# Reshaping a nanobody against a mycobacterial heavy metal transport protein

The target was a heavy metal transport/detoxification protein from Mycobacteriaceae, or possibly one domain of it, and the binder was a 126-residue nanobody. All structures and changes in binding described here were predicted by computation, not measured.

Target sequence: MPRPASTRHQQEPEEPTLAPYPRGVYLDVRIPGRGTTESEDGSSVMSTITYAVTGMTCGHCELSVREEVSGVAGVQDVEVSATAGTLIVTSSGPVDDAQILRAVDEAGYSAVRVV

Starting nanobody: QVQLVESGGGPVEAGGSLRLSCAASGRTDDILLMAWFRQAPGKEREFLSVLLWANGATSIADSVKGRFTMSRDPAKITVYLQMNGLKPEDTAVYYCAAIDKSASPLGLEPESFDDWGQGTQVTVSS

Predicted complex (target, then binder):
């Protein structure tokens, strides 16, 4: 039985992600039953994070980096260019830079966040 | 090897503006990052801003955010540091630096940069 207590996983933040509004809760315009059709989707915020990557000198480098980085939680899209030395990550939520840097390291290269 | 030449420094009154330039020449095809640093008398070199050459993306240090902006002219292989709202504490030698695509380990501390300009003095009078 016993799952080790040290195996505790991070859970999703339960803060009301919707409450970024000023306390005003003045969103009377919130239409609970209707806004559901697309309210959150139509306003979903995709953001990009740009990293510089060194060491990508082979044709397979891009595939390796893409594969490792795509496995990081929250990552929606990955663009890698060995010629440019760039890794661009698209996400709809927060992404942990440390996990991205580790994924690049697992692929055999080195990265630093630029934006 | 990349040669970097800064220009645009000089005296300026508090509240004023300056734009520094750094022209790169030599083996410029392999430039990955270009950055601005400064060193005030008696202090360590301080990171100010970095630009990713492939697409011009930039990041700027919190200490100067809102006052300093980095940009580039790819045709001239030149980066700029626009400095607004200058203060006496901005007095320093400003350096341009570059990392090429083969550098390792990659980082934004001064030791990670392979090529450096000679520096240009900025002196802000009160």
């Amino acid at each position: 039985m016993p799952r080790p207590a040290s195996t505790r996983h991070q859970q999703e933040p339960e803060e009301p992600t919707l409450a970024p509004y000023p306390r005003g809760v003045y969103l009377d315009v919130r239409i609970p039953g209707r806004g559901t059709t697309e309210s959150e989707d139509g306003s979903s915020v995709m953001s990009t994070i740009t990293y510089a990557v060194t060491g990508m000198t082979c044709g397979h480098c891009e595939l390796s980096v893409r594969e490792e980085v795509s496995g990081v939680a929250g990552v929606q899209d990955v663009e890698v260019s060995a010629t440019a030395g760039t890794l661009i990550v698209t996400s709809s939520g927060p992404v942990d830079d440390a996990q991205i840097l580790r994924a690049v390291d697992e692929a055999g290269y080195s990265a630093v966040r630029v934006v | 090897q990349v040669q970097l030449v800064e220009s645009g420094g000089g005296p300026v009154e508090a509240g004023g503006s300056l734009r520094l330039s750094c022209a790169a020449s030599g083996r410029t095809d392999d430039i990955l990052l270009m950055a601005w640093f400064r060193q005030a008398p008696g202090k360590e070199r301080e990171f100010l801003s970095v630009l990713l050459w492939a697409n011009g993306a930039t990041s700027i240090a919190d200490s100067v955010k809102g006052r300093f902006t980095m940009s580039r002219d790819p045709a001239k292989i030149t980066v700029y540091l626009q400095m607004n709202g200058l203060k006496p504490e901005d007095t320093a030698v400003y350096y341009c630096a570059a990392i090429d695509k083969s550098a390792s380990p990659l980082g934004l501390e001064p030791e990670s940069f392979d090529d450096w300009g000679q520096g240009t003095q900025v002196t802000v009078s009160s």

Residues are numbered sequentially along each chain, not by an antibody scheme. The site lay on the target's strands around Ala52 to Thr54, Thr86 and Ser110 to Val115, along with the loop residues Thr83 and Ala84. The nanobody met it with all three binding loops, CDR1, CDR2 and CDR3. Each trial altered the parent sequence, meaning the best design up to that point, and was compared with it.

## Trial 1

Leu106 to Met changed a CDR3 residue that lay against the target's Ala52 to Thr54 and Ser110 to Val112, with a backbone hydrogen bond to Ser110. The variant was a far poorer predicted binder and could not be placed reliably on the target. Methionine is also hydrophobic, but its longer, unbranched chain may have fitted badly between these strands.

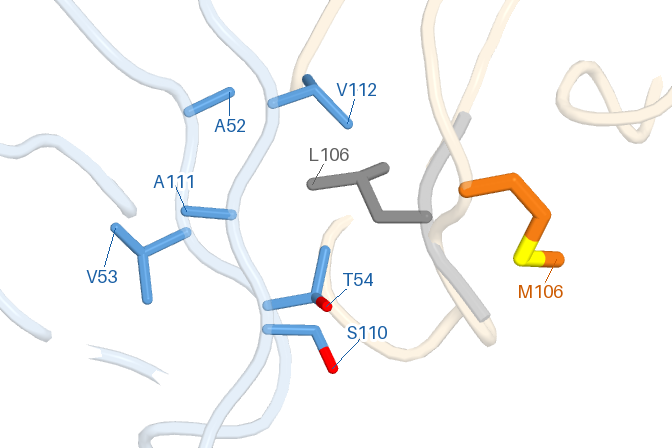
Leu106 to Met near target Ala52 to Thr54 and Ser110 to Val112, with the old side chain gray, the new one orange and the target blue. These views use one predicted model apiece and draw its polar contacts as dashes; only those that persist from model to model count as bonds in the text.

## Trial 2

Ala57 to Tyr, in CDR2, was paired with Asp100 to Leu, in CDR3. The alanine had rested on the target's Val115, while the aspartate only grazed its Thr54. The pair was computed to be strongly unfavorable, and no dependable binding mode emerged. The ring may have lacked room, or losing the aspartate may have unsettled CDR3.

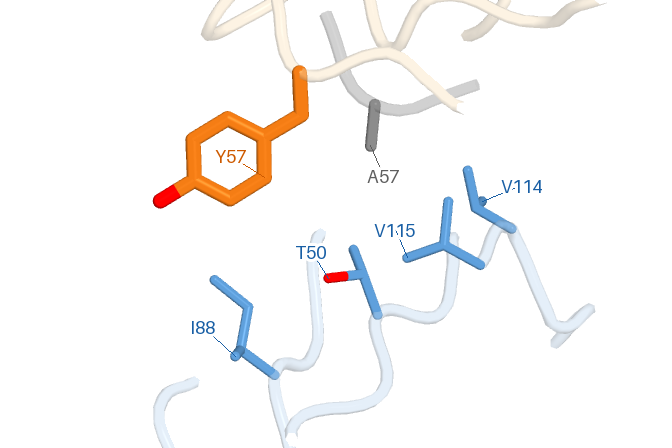
Ala57 to Tyr near target Thr50, Ile88, Val114 and Val115.

## Trial 3

Ala103 to Ser and Leu106 to Tyr both fell in CDR3, where the old residues made backbone hydrogen bonds to the target's Thr54 and Ser110, respectively. The result was far inferior by the score, with an uncertain placement. Serine could in principle keep a backbone bond, so the bulky tyrosine was the likelier cause, though it was not tested alone.

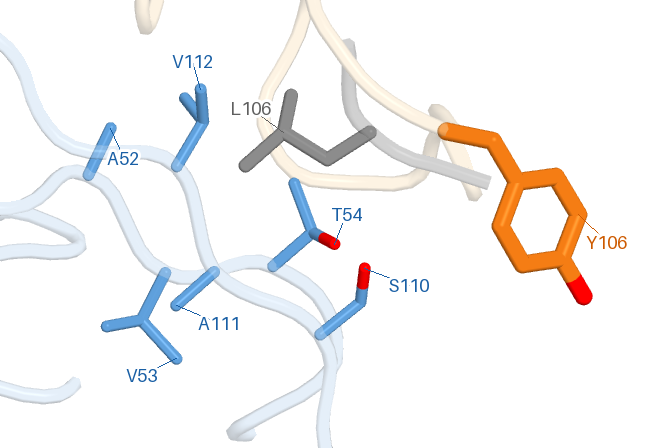
Leu106 to Tyr near target Ala52 to Thr54 and Ser110 to Val112.

## Trial 4

Leu52 to Ile altered a CDR2 side chain nestled against the target's Ala52, Thr86 and Val114. The modelled interface deteriorated. The nanobody shifted, and isoleucine kept Thr86 and Val114 but traded the target's Ala52 for Thr50. Since the two side chains are equal in size, branching closer to the backbone probably spoiled the fit.

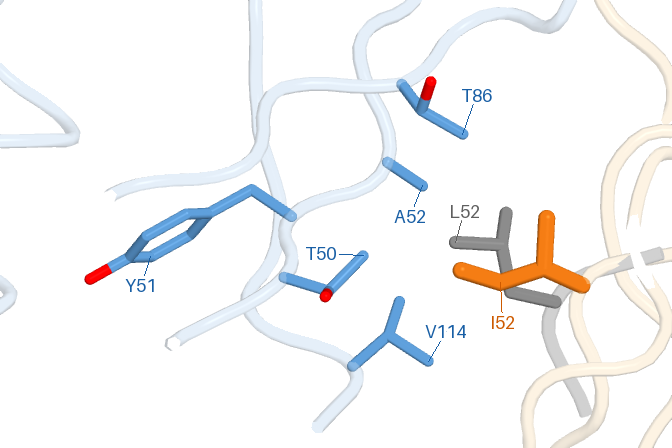
Leu52 to Ile near target Thr50, Ala52, Thr86 and Val114.

## Trial 5

Ala57 to Phe and Ser59 to Trp replaced CDR2 residues that had, respectively, touched the target's Val115 and hydrogen-bonded to the backbone of its Val114. This was a much poorer predicted binder, with no trustworthy model of the complex. Two large rings may have crowded a close approach to the strand, and the serine hydroxyl was gone as well.

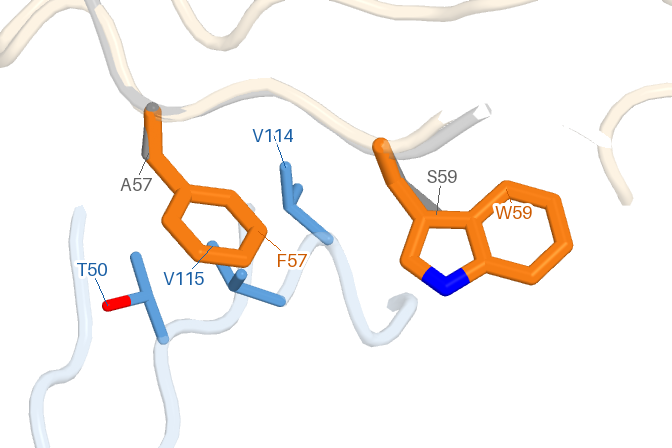
Ser59 to Trp and Ala57 to Phe near target Thr50, Val114 and Val115.

## Trial 6

Leu52 to Gln came with Ser59 to Phe. The leucine had covered the target's Ala52, Thr86 and Val114, and the serine had bonded to the Val114 backbone. Together the substitutions were computed to be highly unfavorable, leaving the nanobody's position unresolved. Either a polar amide on a largely nonpolar patch or a ring in place of a small hydroxyl could have been responsible.

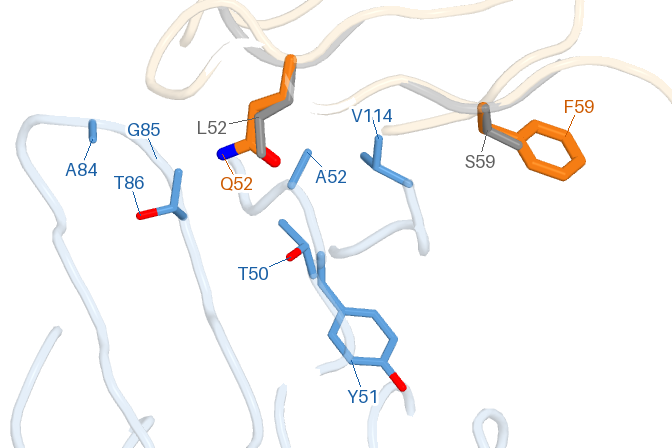
Leu52 to Gln and Ser59 to Phe near target Ala52, Thr86 and Val114.

## Trial 7

Asn55 to Leu changed a CDR2 residue that only brushed the target's Thr50 and Ile88. The variant was a better predicted binder and became the parent sequence. In a shifted complex, leucine settled against the target's Thr86 and Ile88, and the nanobody's Leu32 gained contact with target Thr54. A nonpolar side chain probably covered the isoleucine and the threonine's methyl group better than an amide had.

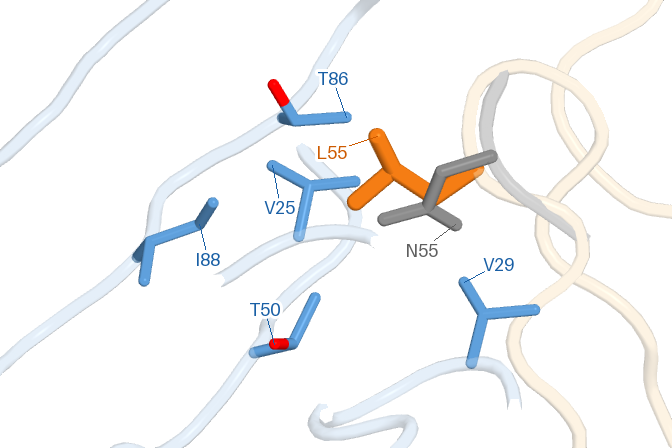
Asn55 to Leu near target Thr50, Thr86 and Ile88.

## Trial 8

Leu55 to Lys was combined with Lys101 to Arg. The leucine had lain on the target's Thr86 and Ile88. The CDR3 lysine had touched target Ala84 and hydrogen-bonded to the backbones of target Gly55 and Thr83. The variant was inferior by the score. As the nanobody moved, its Lys55 lost Ile88, while Arg101 kept the hydrogen bonds but leaned on Thr83 instead of Ala84. Losing the hydrophobic contact with Ile88 was a plausible cause, although arginine may have contributed.

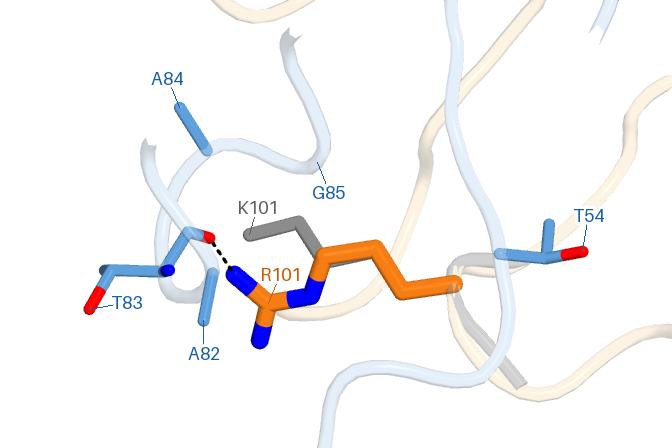
Lys101 to Arg near target Thr54, Thr83 and Ala84.

## Trial 9

Leu52 to Phe and Gly56 to Leu were both in CDR2. The leucine had sat on the target's Ala52, Thr86 and Val114, whereas the glycine had no lasting contact. The modelled interface deteriorated sharply, and no convincing arrangement remained. Phenylalanine may have overfilled the space, or the loop may have needed glycine's freedom to turn.

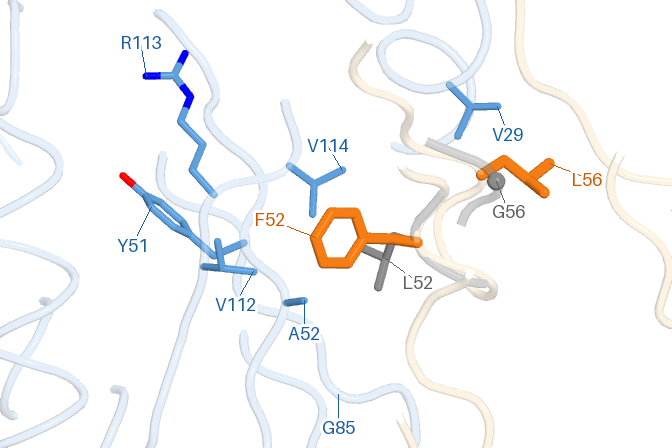
Leu52 to Phe and Gly56 to Leu near target Tyr51, Ala52 and Val112 to Val114.

## Trial 10

Leu33 to Thr, in CDR1, accompanied Ser59 to Glu. The leucine had contacted the target's Ala52, and in this parent sequence the serine only skimmed target Val114. The variant was a far poorer predicted binder whose placement was unreliable. Threonine offered less hydrophobic cover, and glutamate may have put an unpartnered charge beside a nonpolar strand, but their effects could not be separated.

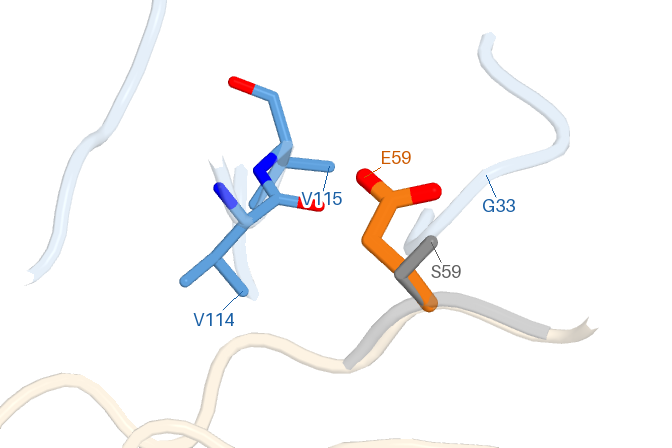
Ser59 to Glu near target Gly33, Val114 and Val115.

## Trial 11

Ala54 to Tyr enlarged a CDR2 residue that touched the target's Ala84. The substitution was computed to be unfavorable. Tyrosine still met Ala84 but found no new partner, and the nanobody shifted, suggesting that the ring disturbed the fit without adding useful packing.

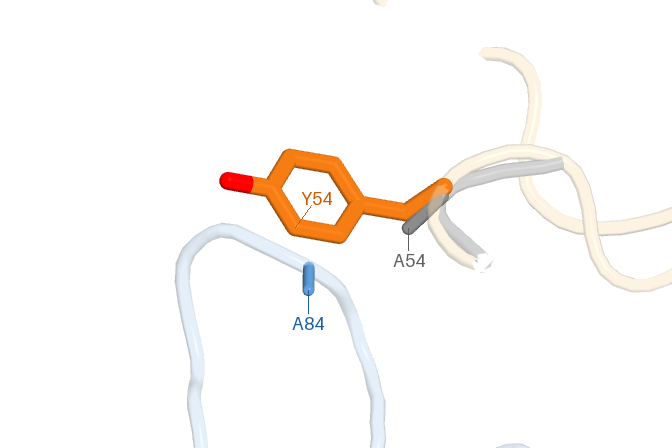
Ala54 to Tyr beside target Ala84.

## Trial 12

Thr58 to Ala, in CDR2, was joined by Pro110 to Trp, in CDR3. The threonine had made glancing contact with the target's Val114 and Val115, and the proline had no regular partner on the target. The modelled interface improved, and both substitutions were carried forward. Alanine only brushed Val115 and tryptophan made no consistent contact, but the nanobody shifted and its framework Lys65 reached target Asp28. The contacts of the substituted residues did not explain the gain, which may have come indirectly through loop shape.

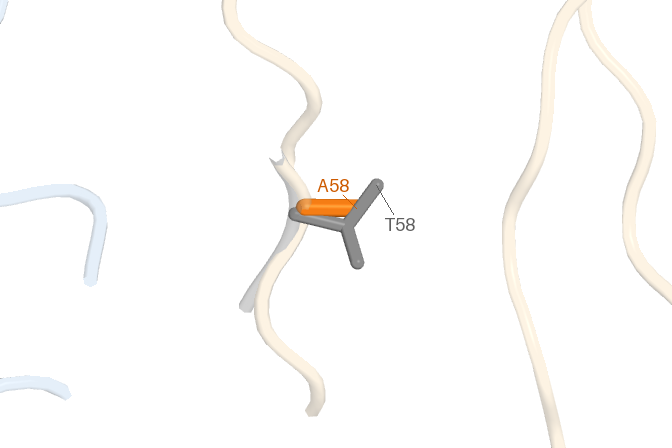
Thr58 to Ala, with no target residue close enough to be drawn.

## Trial 13

Leu106 to Val and Gly107 to Ser changed neighbors in CDR3. The leucine had spanned the target's Ala52 to Thr54 and Ser110 to Val112, while the glycine had no persistent contact. The pair was superior by the score and entered the parent sequence.

Valine gave up the target's Ala52 and Val53 but kept the other contacts, including the backbone bond to Ser110, and serine lightly touched Val112. With the accompanying shift, the nanobody's Lys101 gained packing on target Ala84, and its Lys65 left target Asp28. Given the results with methionine and tyrosine, a compact side chain may have let the loop seat better, though the serine could share the credit.

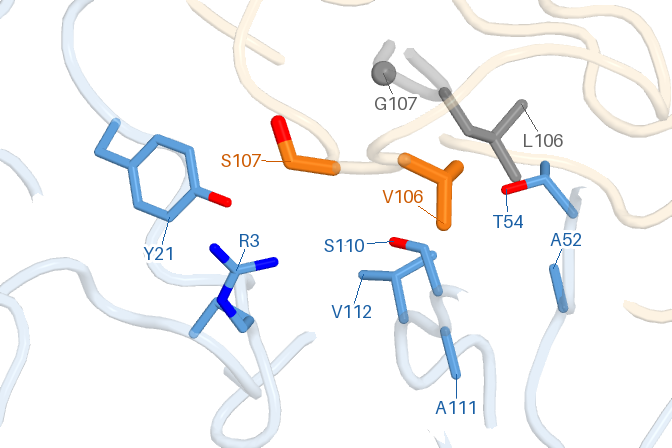
Leu106 to Val and Gly107 to Ser near target Thr54 and Ser110 to Val112.

## Trial 14

Leu32 to Ala, in CDR1, was made with Leu108 to Asp, in CDR3. The first leucine had rested on the target's Ala52 and Gly85, the second on its Pro22 and Val112. The variant was far inferior by the score and had no well-defined binding mode. Hydrophobic cover was removed in two places and a charge was introduced at one of them, any of which could have mattered.

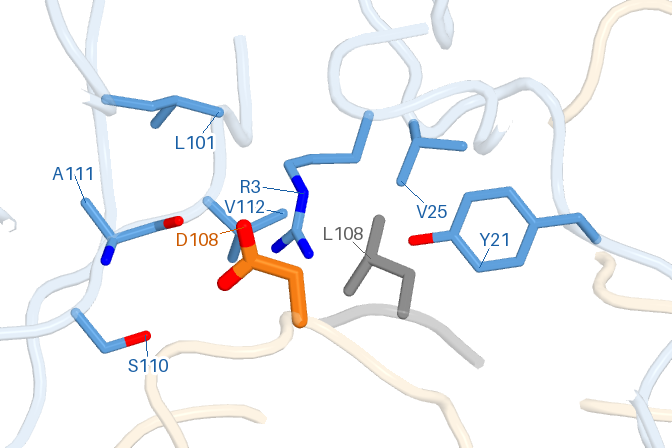
Leu108 to Asp near target Tyr21, Val25 and Val112.

## Trial 15

Leu108 to Gln changed the residue lying on the target's Pro22 and Val112, this time alone. It gave a poorer predicted binder. The nanobody adopted a different orientation, in which glutamine kept Val112, lost Pro22, and both touched target Arg113 and hydrogen-bonded to its backbone. The new bond apparently did not make up for the lost nonpolar fit.

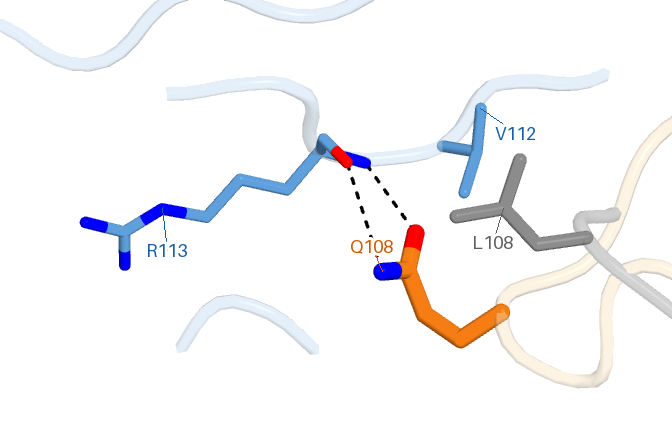
Leu108 to Gln near target Val112 and Arg113.

## The final design

The best design came from trial 13 and carried Asn55 to Leu, Thr58 to Ala, Leu106 to Val, Gly107 to Ser and Pro110 to Trp. It was a far better predicted binder than the starting nanobody, with a confidently modelled interface.

Final nanobody: QVQLVESGGGPVEAGGSLRLSCAASGRTDDILLMAWFRQAPGKEREFLSVLLWALGAASIADSVKGRFTMSRDPAKITVYLQMNGLKPEDTAVYYCAAIDKSASPVSLEWESFDDWGQGTQVTVSS

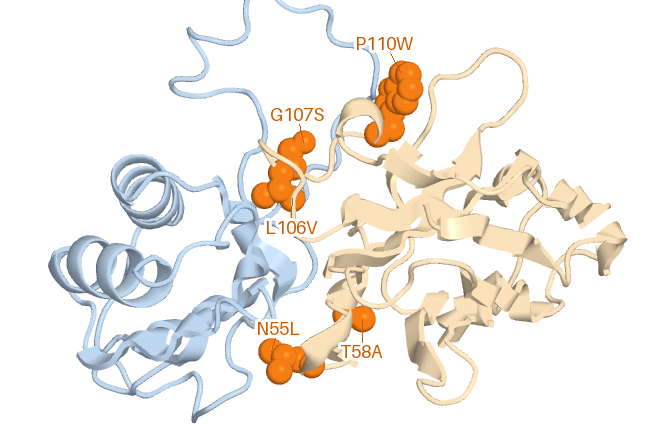
The whole final complex, with the target pale blue, the nanobody pale orange and the side chains that differ from the start as orange spheres.

## What this target wants from a binder

The predictions favored aliphatic side chains of closely matched shape. The nanobody's Leu32, Leu33 and Leu52 gathered around target Ala52, and even isoleucine was a poorer fit at position 52. Leu55 covered target Thr86 and Ile88 and was the only gain traced to a single substitution. In CDR3, compact Val106, introduced with Ser107, sat between target Thr54 and Ser110 to Val112, while Leu108 bridged target Pro22 and Val112.

Polar recognition relied on backbone hydrogen bonds, from the nanobody's Lys101 to target Gly55 and Thr83, Ala103 to target Thr54, Val106 to target Ser110, and Ser59 to target Val114. At the periphery, its Phe47 and Glu109 touched target Pro22 and Tyr21, respectively, and its Lys65 lay near the like charge of target Arg34, a possible liability.

The predictions favored keeping nanobody positions 54, 57 and 59 small. They disfavored long or aromatic residues at 106, and polar or charged replacements for the interface leucines. Much of that evidence came from paired substitutions, so it was firmest against Ile52, Tyr54, Met106 and Gln108, each of which was tried alone.